# Designing a minibinder for bile acid 7alpha-dehydratase

A histidine on a strand of the target lies where the binder's second and third helices meet, touched by side chains from both. The target is bile acid 7alpha-dehydratase from Clostridium scindens, and the binder has 71 residues. All structures and outcomes here are computed, and none has been confirmed by experiment.

Target: MTLEERVEALEKELQEMKDIEAIKELKGKYFRCLDGKMWDELETTLSPNIVTSYSNGKLVFHSPKEVTDYLKSSMPKEEISMHMGHTPEITIDSETTATGRWYLEDRLIFTDGKYKDVGINGGAFYTDKYEKIDGQWYILETGYVRIYEEHFMRDPKIHITMNMHK

Starting binder: SEEYIDKLLRLLNGEEPKDPEDRRILFEGAYYFYDRLMAGELTEDSDDPVIRQIAKKSREYKEDLQRRAAI

Here is the predicted structure of the unmutated complex.
């Protein structure tokens, strides 16, 4: 193997490591923007070619705007949410494509409206597809299977003392 | 009781809960009937229109909460 061949192999390997880290940051940004209700910034994490579905395929979306509009309507300010992705398994499938699997841990608290005092805890497995456009990674597809989800009435003696959306 | 079922159906159909008791009735009532539905003790195809509506609306309550959690 020539020196040039060794350098090219190392450069490819380094680029794959950089791409994996960039995708981890991308998914973290997605969840941060979702929970912070930063809808314009959330839209920037989604590929213009995105196709994703919710409600067992009953709701299918074909643009970042359609996805963020749905999420905005589904997660109003009275819904506090935390969505935390853990332990990613990321595969670089090509220079411009990748697949990721994540654990999701989530917690939701409703502070007003018809669901006031309801809490939700759960976990899920995400399977995502990513694509790289002009040197930047985007979420191309995202989907999950729930491991469990529990709904409960919060004890009224438990006070929420801080709420970033208030 | 008939009063309880009437209150639960009004809440399931969108009447705003006015106090903690209404919120408890809505949550506990929806899940009481949802659990009966999943156990096969209740059906959305019942000949009784009250049973049909409460089964359907309780399932929709659970599905709406689930939708608000899932992304």
């Amino acid at each position: 193997m020539t020196l040039e061949e060794r350098v090219e192999a190392l450069e490819k390997e380094l680029q794959e490591m950089k791409d994996i880290e960039a995708i981890k940051e991308l998914k973290g940004k997605y969840f941060r923007c979702l929970d912070g209700k930063m809808w314009d910034e959330l839209e920037t994490t989604l590929s213009p070619n995105i196709v994703t579905s919710y409600s067992n395929g009953k709701l299918v979306f074909h643009s970042p705007k359609e996805v963020t509009d749905y999420l905005k309507s589904s997660m109003p300010k009275e819904e506090i949410s935390m969505h935390m992705g853990h332990t990613p398994e990321i595969t670089i499938d090509s220079e411009t494509t990748a697949t990721g699997r994540w654990y999701l841990e989530d917690r939701l608290i409703f502070t007003d409206g018809k669901y006031k005092d309801v809490g939700i805890n759960g976990g899920a497995f995400y399977t995502d597809k990513y694509e790289k456009i002009d040197g930047q990674w985007y979420i191309l597809e995202t989907g999950y299977v729930r491991i469990y989800e529990e709904h409960f009435m919060r004890d009224p003696k438990i006070h929420i003392t801080m709420n970033m959306h208030k | 009781s008939e009063e309880y079922i009437d209150k639960l159906l009004r809440l399931l159909n969108g009447e705003e809960p006015k106090d903690p008791e209404d919120r408890r009735i809505l949550f506990e009532g929806a899940y009481y009937f949802y659990d009966r539905l999943m156990a096969g003790e209740l059906t959305e195809d019942s000949d009784d229109p009250v049973i049909r509506q409460i089964a359907k609306k309780s399932r929709e309550y659970k599905e709406d909460l689930q939708r608000r959690a899932a992304i």

That histidine is His151. The starting binder is the first running best, and edits carry forward only where stated.

## The rim and the hydrophobic patch

Problem: Good or bad for predicted binding: arginine 23 to serine with glutamine 66 to arginine?

Solution: Neither. On binder helix 2, Ser23 trades a salt bridge to target Asp117 for a hydrogen bond to the backbone of target Lys116. It also removes a positive charge beside that lysine, which may offset the loss. On helix 3, Arg66 only grazes target Glu149, where glutamine rests against it.

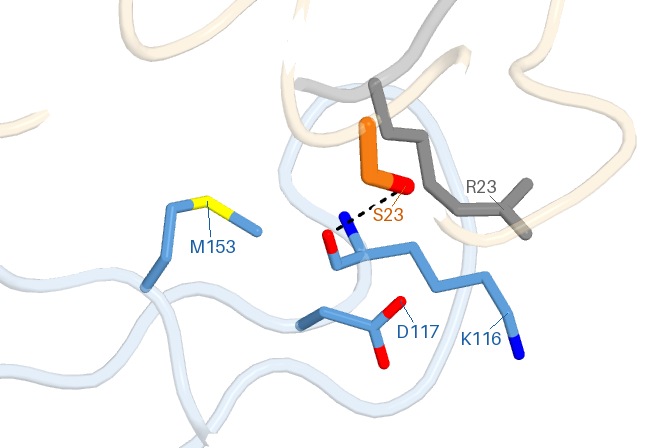
Arginine 23 to serine near target Lys116, Asp117 and Met153, with the old side chain gray, the new one orange and target residues blue. Only one of the repeated predictions is pictured each time, with dashes for its possible hydrogen bonds; only those that persist from model to model count as bonds in the text.

Problem: How should proline 17 to aspartate with leucine 65 to valine rank against the running best?

Solution: Level, in the prediction. Loop residue Asp17 keeps little of proline's contact with target Lys114. On helix 3, the shorter Val65 still reaches target Tyr115, Ile120 and His151 but loses Phe110 and Val118. The remaining hydrophobic contact may suffice.

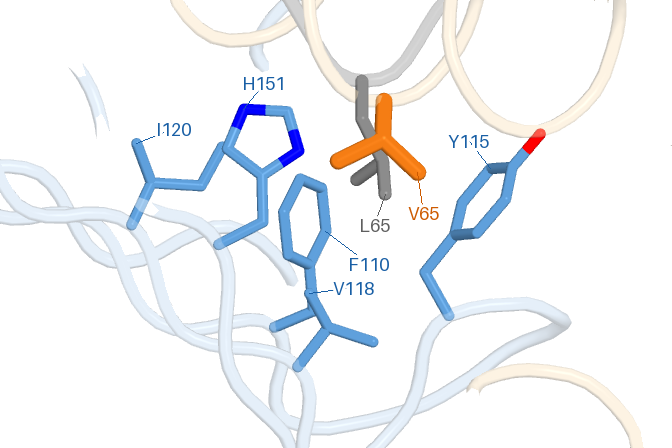
Leucine 65 to valine among target Phe110, Tyr115, Val118, Ile120 and His151.

## Helix 2 opposite target His151

Problem: Does tyrosine 31 to isoleucine leave predicted binding better or worse?

Solution: Neither; it looks about equal. Binder Tyr31 lies against target His151 and hydrogen bonds to it, whereas isoleucine makes no lasting target contact. Tyrosine's interaction apparently brings little net benefit.

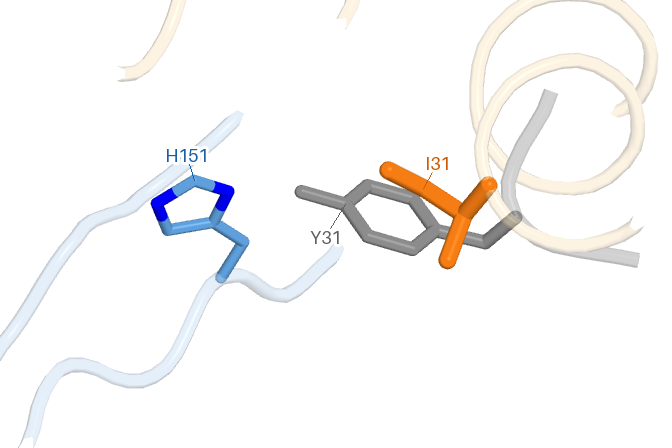
Tyrosine 31 to isoleucine, with target His151.

Problem: Good or bad for predicted binding: tyrosine 31 to histidine?

Solution: Good, and this variant becomes the running best. Binder His31 touches and hydrogen bonds to target His151 just as tyrosine does, while binder Lys62 now meets that residue too. The smaller polar ring may fit the junction more comfortably.

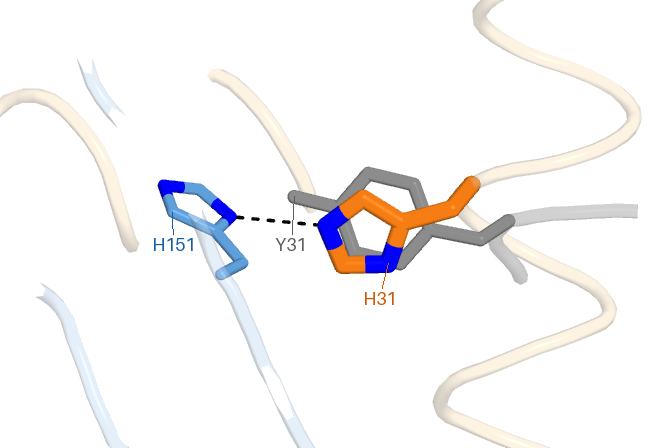
Tyrosine 31 to histidine, with target His151.

## Helix 3 and the tail

Problem: Where should tyrosine 61 to phenylalanine rank against the running best?

Solution: Below it in predicted binding. Either ring on helix 3 leans on target Tyr115, so the contacts do not explain the cost of removing the hydroxyl.

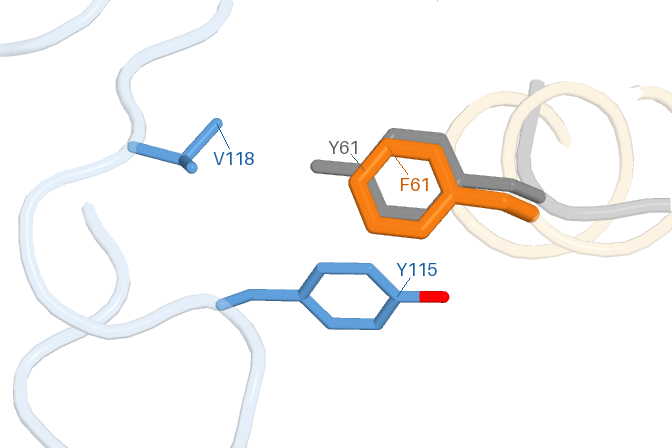
Tyrosine 61 to phenylalanine near target Tyr115 and Val118.

Problem: Is binding expected to be better or worse after isoleucine 71 to aspartate?

Solution: Slightly worse. The binder's last residue, Ile71, touches target Leu71 and Met75, and its backbone hydrogen bonds to target Tyr126. Aspartate instead meets target Tyr54 and hydrogen bonds to Tyr70, Tyr144 and the Ser55 backbone. These bonds may not repay the cost of putting a charge in largely hydrophobic surroundings.

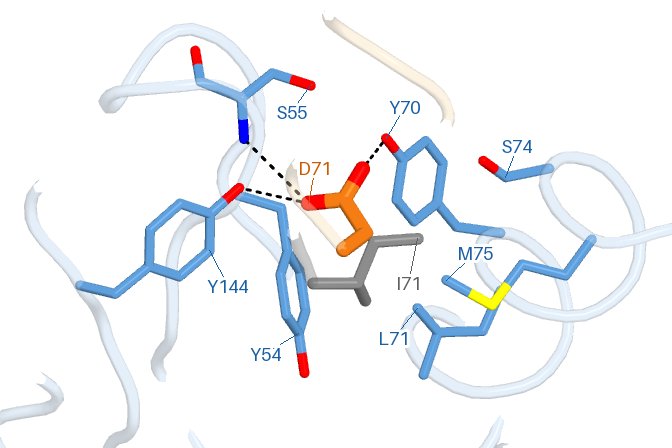
Isoleucine 71 to aspartate among target Tyr54, Ser55, Tyr70, Leu71, Met75 and Tyr144.

Problem: Good or bad for modelled binding: serine 46 to glutamate with alanine 69 to serine?

Solution: Slightly bad. Binder loop position 46 has no stable target contact either way. On helix 3, Ala69 nestles against target Leu108 and Ile120, while serine keeps only Leu108. A hydroxyl may suit this nonpolar spot poorly, though neither edit is tested alone.

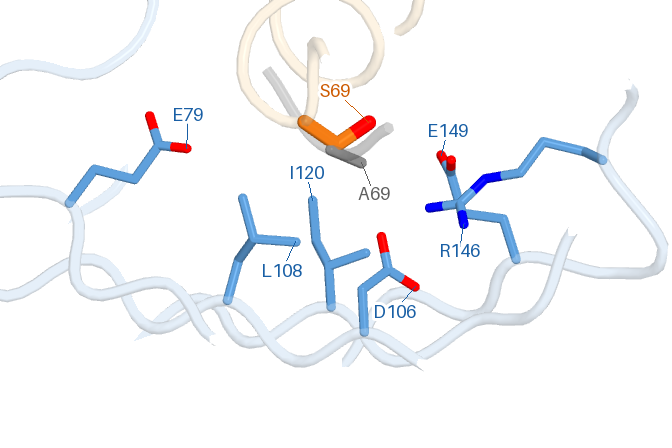
Alanine 69 to serine near target Asp106, Leu108, Ile120 and Arg146.

## Around target His151 and Tyr115

Problem: How should histidine 31 to asparagine rank against the running best?

Solution: Below it, by prediction. Binder Asn31 loses both the ring contact and the hydrogen bond with target His151, which bonds to binder Lys62 instead. Polarity alone seems insufficient, perhaps because asparagine lacks histidine's reach and shape.

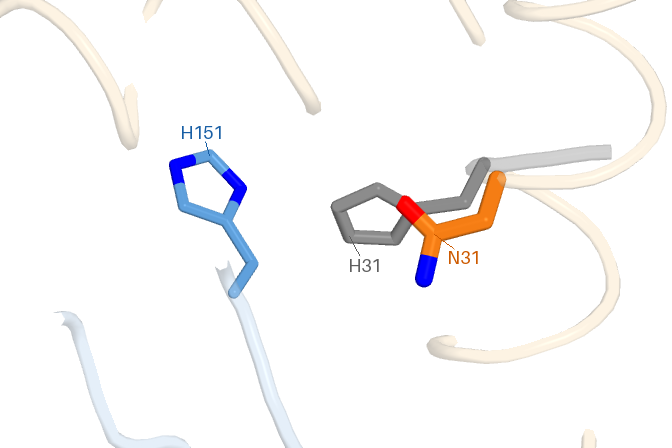
Histidine 31 to asparagine, with target His151.

Problem: Does arginine 68 to lysine leave computed binding better or worse?

Solution: About equal. Both helix 3 side chains lie along target Phe110 and Tyr115, and lysine adds a hydrogen bond to the backbone of target Ser74. Either long, positive side chain seems to suit these aromatic rings.

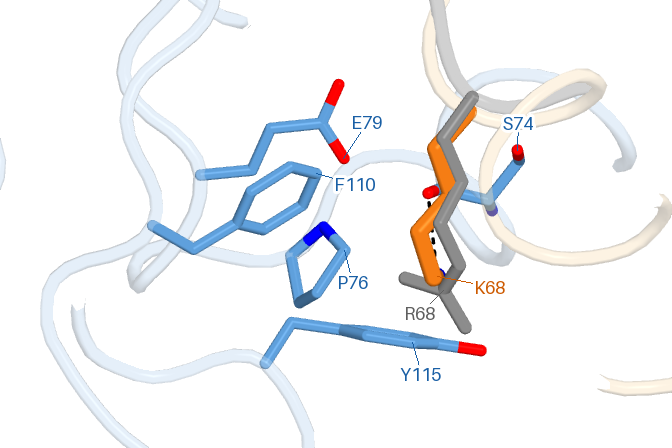
Arginine 68 to lysine near target Ser74, Phe110 and Tyr115.

Problem: Good or bad for predicted binding: tyrosine 61 to phenylalanine with isoleucine 71 to valine?

Solution: Neither. Binder Phe61 stays against target Tyr115. Binder Val71 leaves target Leu71 and Met75 for Leu34, His83 and Tyr126, and its backbone hydrogen bonds to target Tyr30 and Tyr54. Since Phe61 alone ranks worse, the reseated tail may compensate.

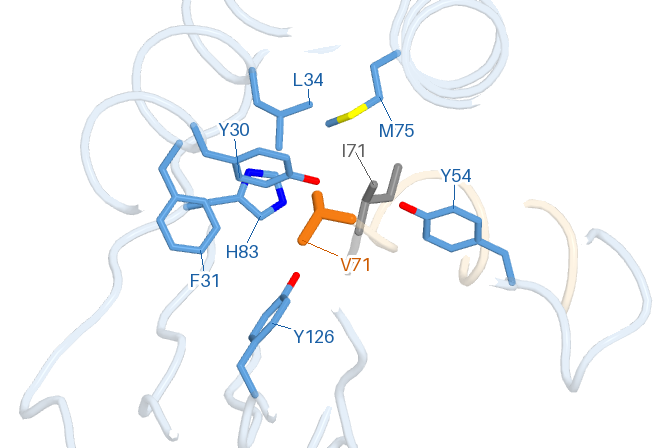
Isoleucine 71 to valine among target Tyr30, Leu34, Tyr54, His83 and Tyr126.

Problem: Where should histidine 31 to leucine with tyrosine 61 to isoleucine rank?

Solution: Below the running best in predicted binding. Binder Leu31 only brushes target His151 and cannot replace the hydrogen bond, while Ile61 maintains contact with target Tyr115. Elsewhere, binder Leu65, Ala69 and Ala70 lose target Val118, Ile120 and Tyr144, respectively. Either edit could be responsible.

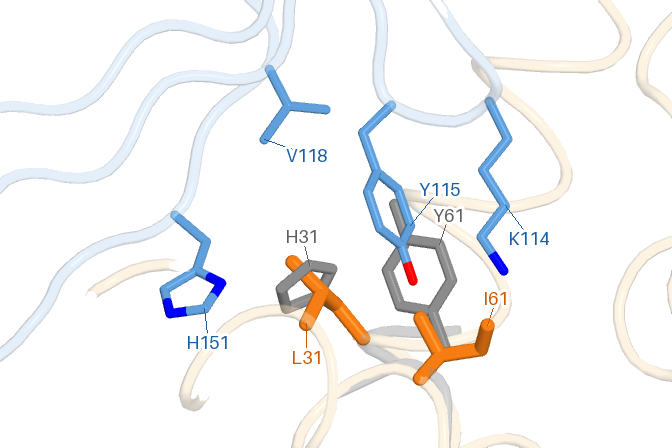
Histidine 31 to leucine and tyrosine 61 to isoleucine near target Lys114, Tyr115, Val118 and His151.

## Along target Tyr144 to Met153

Problem: Does alanine 70 to histidine make predicted binding better or worse?

Solution: Neither. In the binder's tail, His70 preserves alanine's contact and backbone hydrogen bond with target Tyr144 and also reaches target Tyr54. Binder Ala69 loses target Ile120, possibly cancelling any gain.

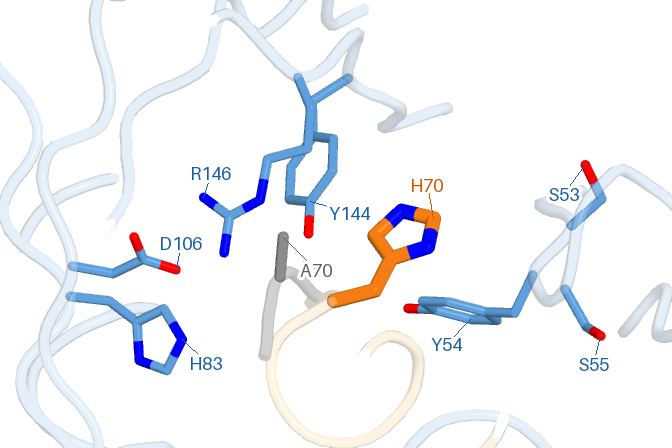
Alanine 70 to histidine near target Tyr54, His83 and Tyr144.

Problem: Good or bad for modelled binding: proline 20 to glutamate with glutamine 66 to histidine?

Solution: Slightly good, and both edits join the running best. On helix 2, Glu20 meets target Pro156, where proline has no consistent contact. Binder Gln66 only skims target Glu149 and His151, but His66 rests on Glu149 and hydrogen bonds to it and to target Tyr144. A polar ring plausibly suits these partners, though the credit cannot be divided between the edits.

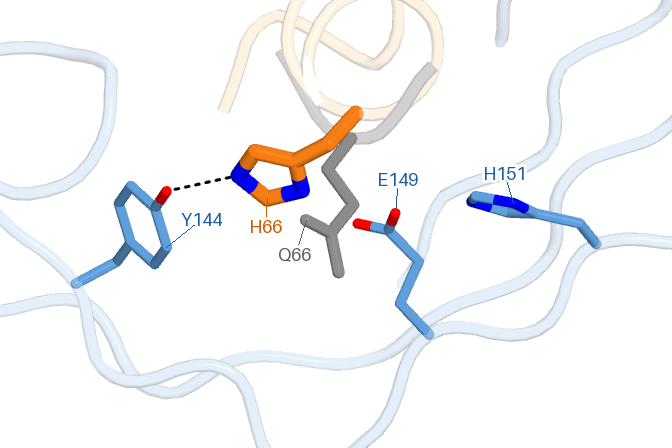
Glutamine 66 to histidine near target Tyr144, Glu149 and His151.

Problem: How should lysine 62 to valine rank against the running best?

Solution: Slightly above it in the prediction, so the edit is kept. On helix 3, Val62 gives up most of lysine's contact with target His151, and binder His66 loses target Glu149. However, binder Ala69 gains target Leu108, and Ile71 gains target Phe31 and Met75. The benefit may be indirect, through better seating of the binder's end.

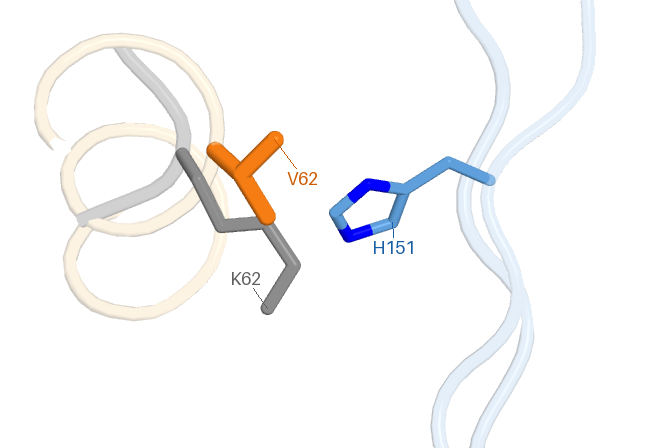
Lysine 62 to valine, with target His151.

Problem: Is predicted binding better or worse after phenylalanine 27 to isoleucine with arginine 68 to glutamate?

Solution: Worse. On helix 2, Ile27 keeps target Val118 and Met153 and adds Asp117, but loses His151 and Phe152. Binder Glu68 leaves target Phe110 and Tyr115 and scarcely reaches Tyr144 and Arg146. The binder shifts, breaking the hydrogen bonds from its Asp64 to target Tyr115 and from its Ala69 backbone to target His83. The lost ring, the reversed charge or both could be the cause.

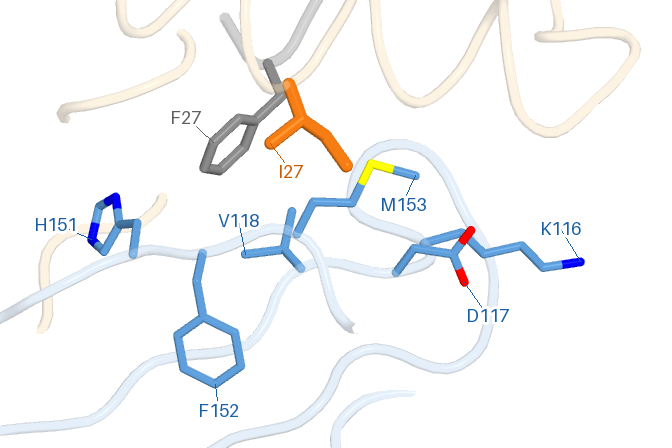
Phenylalanine 27 to isoleucine near target Asp117, Val118, His151, Phe152 and Met153.

## The whole interface

The best design carries tyrosine 31 to histidine, proline 20 to glutamate, glutamine 66 to histidine and lysine 62 to valine. Its predicted binding is far better than the starting binder's, and its interface is modelled with confidence.

Final binder: SEEYIDKLLRLLNGEEPKDEEDRRILFEGAHYFYDRLMAGELTEDSDDPVIRQIAKKSREYVEDLHRRAAI

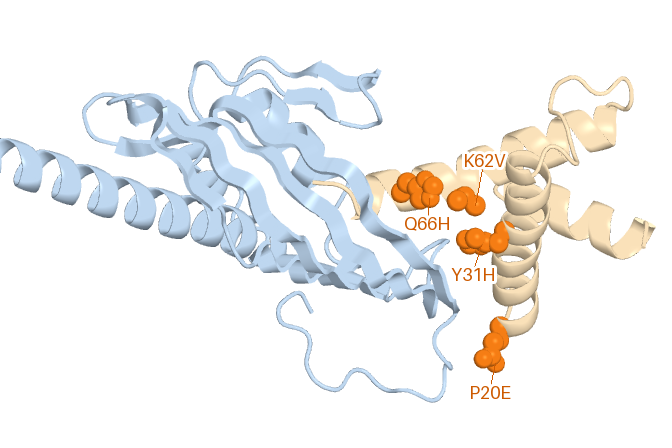
The final complex, with the target pale blue, the binder pale orange and side chains that differ from the start as orange spheres.

The predictions favor histidine at binder position 31, facing target His151, and tyrosine at 61, against target Tyr115. Binder Phe27 and Leu65 cover the hydrophobic patch around target Val118, although valine appears tolerated at 65. Binder Asp64 hydrogen bonds to target Tyr115, and either arginine or lysine serves beside it at 68.

At the binder's end, the predictions favor a small nonpolar residue at 69 and a branched hydrophobic one at 71, while 70 has room for a ring. Smaller gains come from binder Val62 and from Glu20 paired with His66.

They argue against asparagine at 31, phenylalanine alone at 61 and, mildly, aspartate at 71. Serine at 69, Leu31 with Ile61, and Ile27 with Glu68 also look best avoided in the binder, though that evidence comes only from paired edits.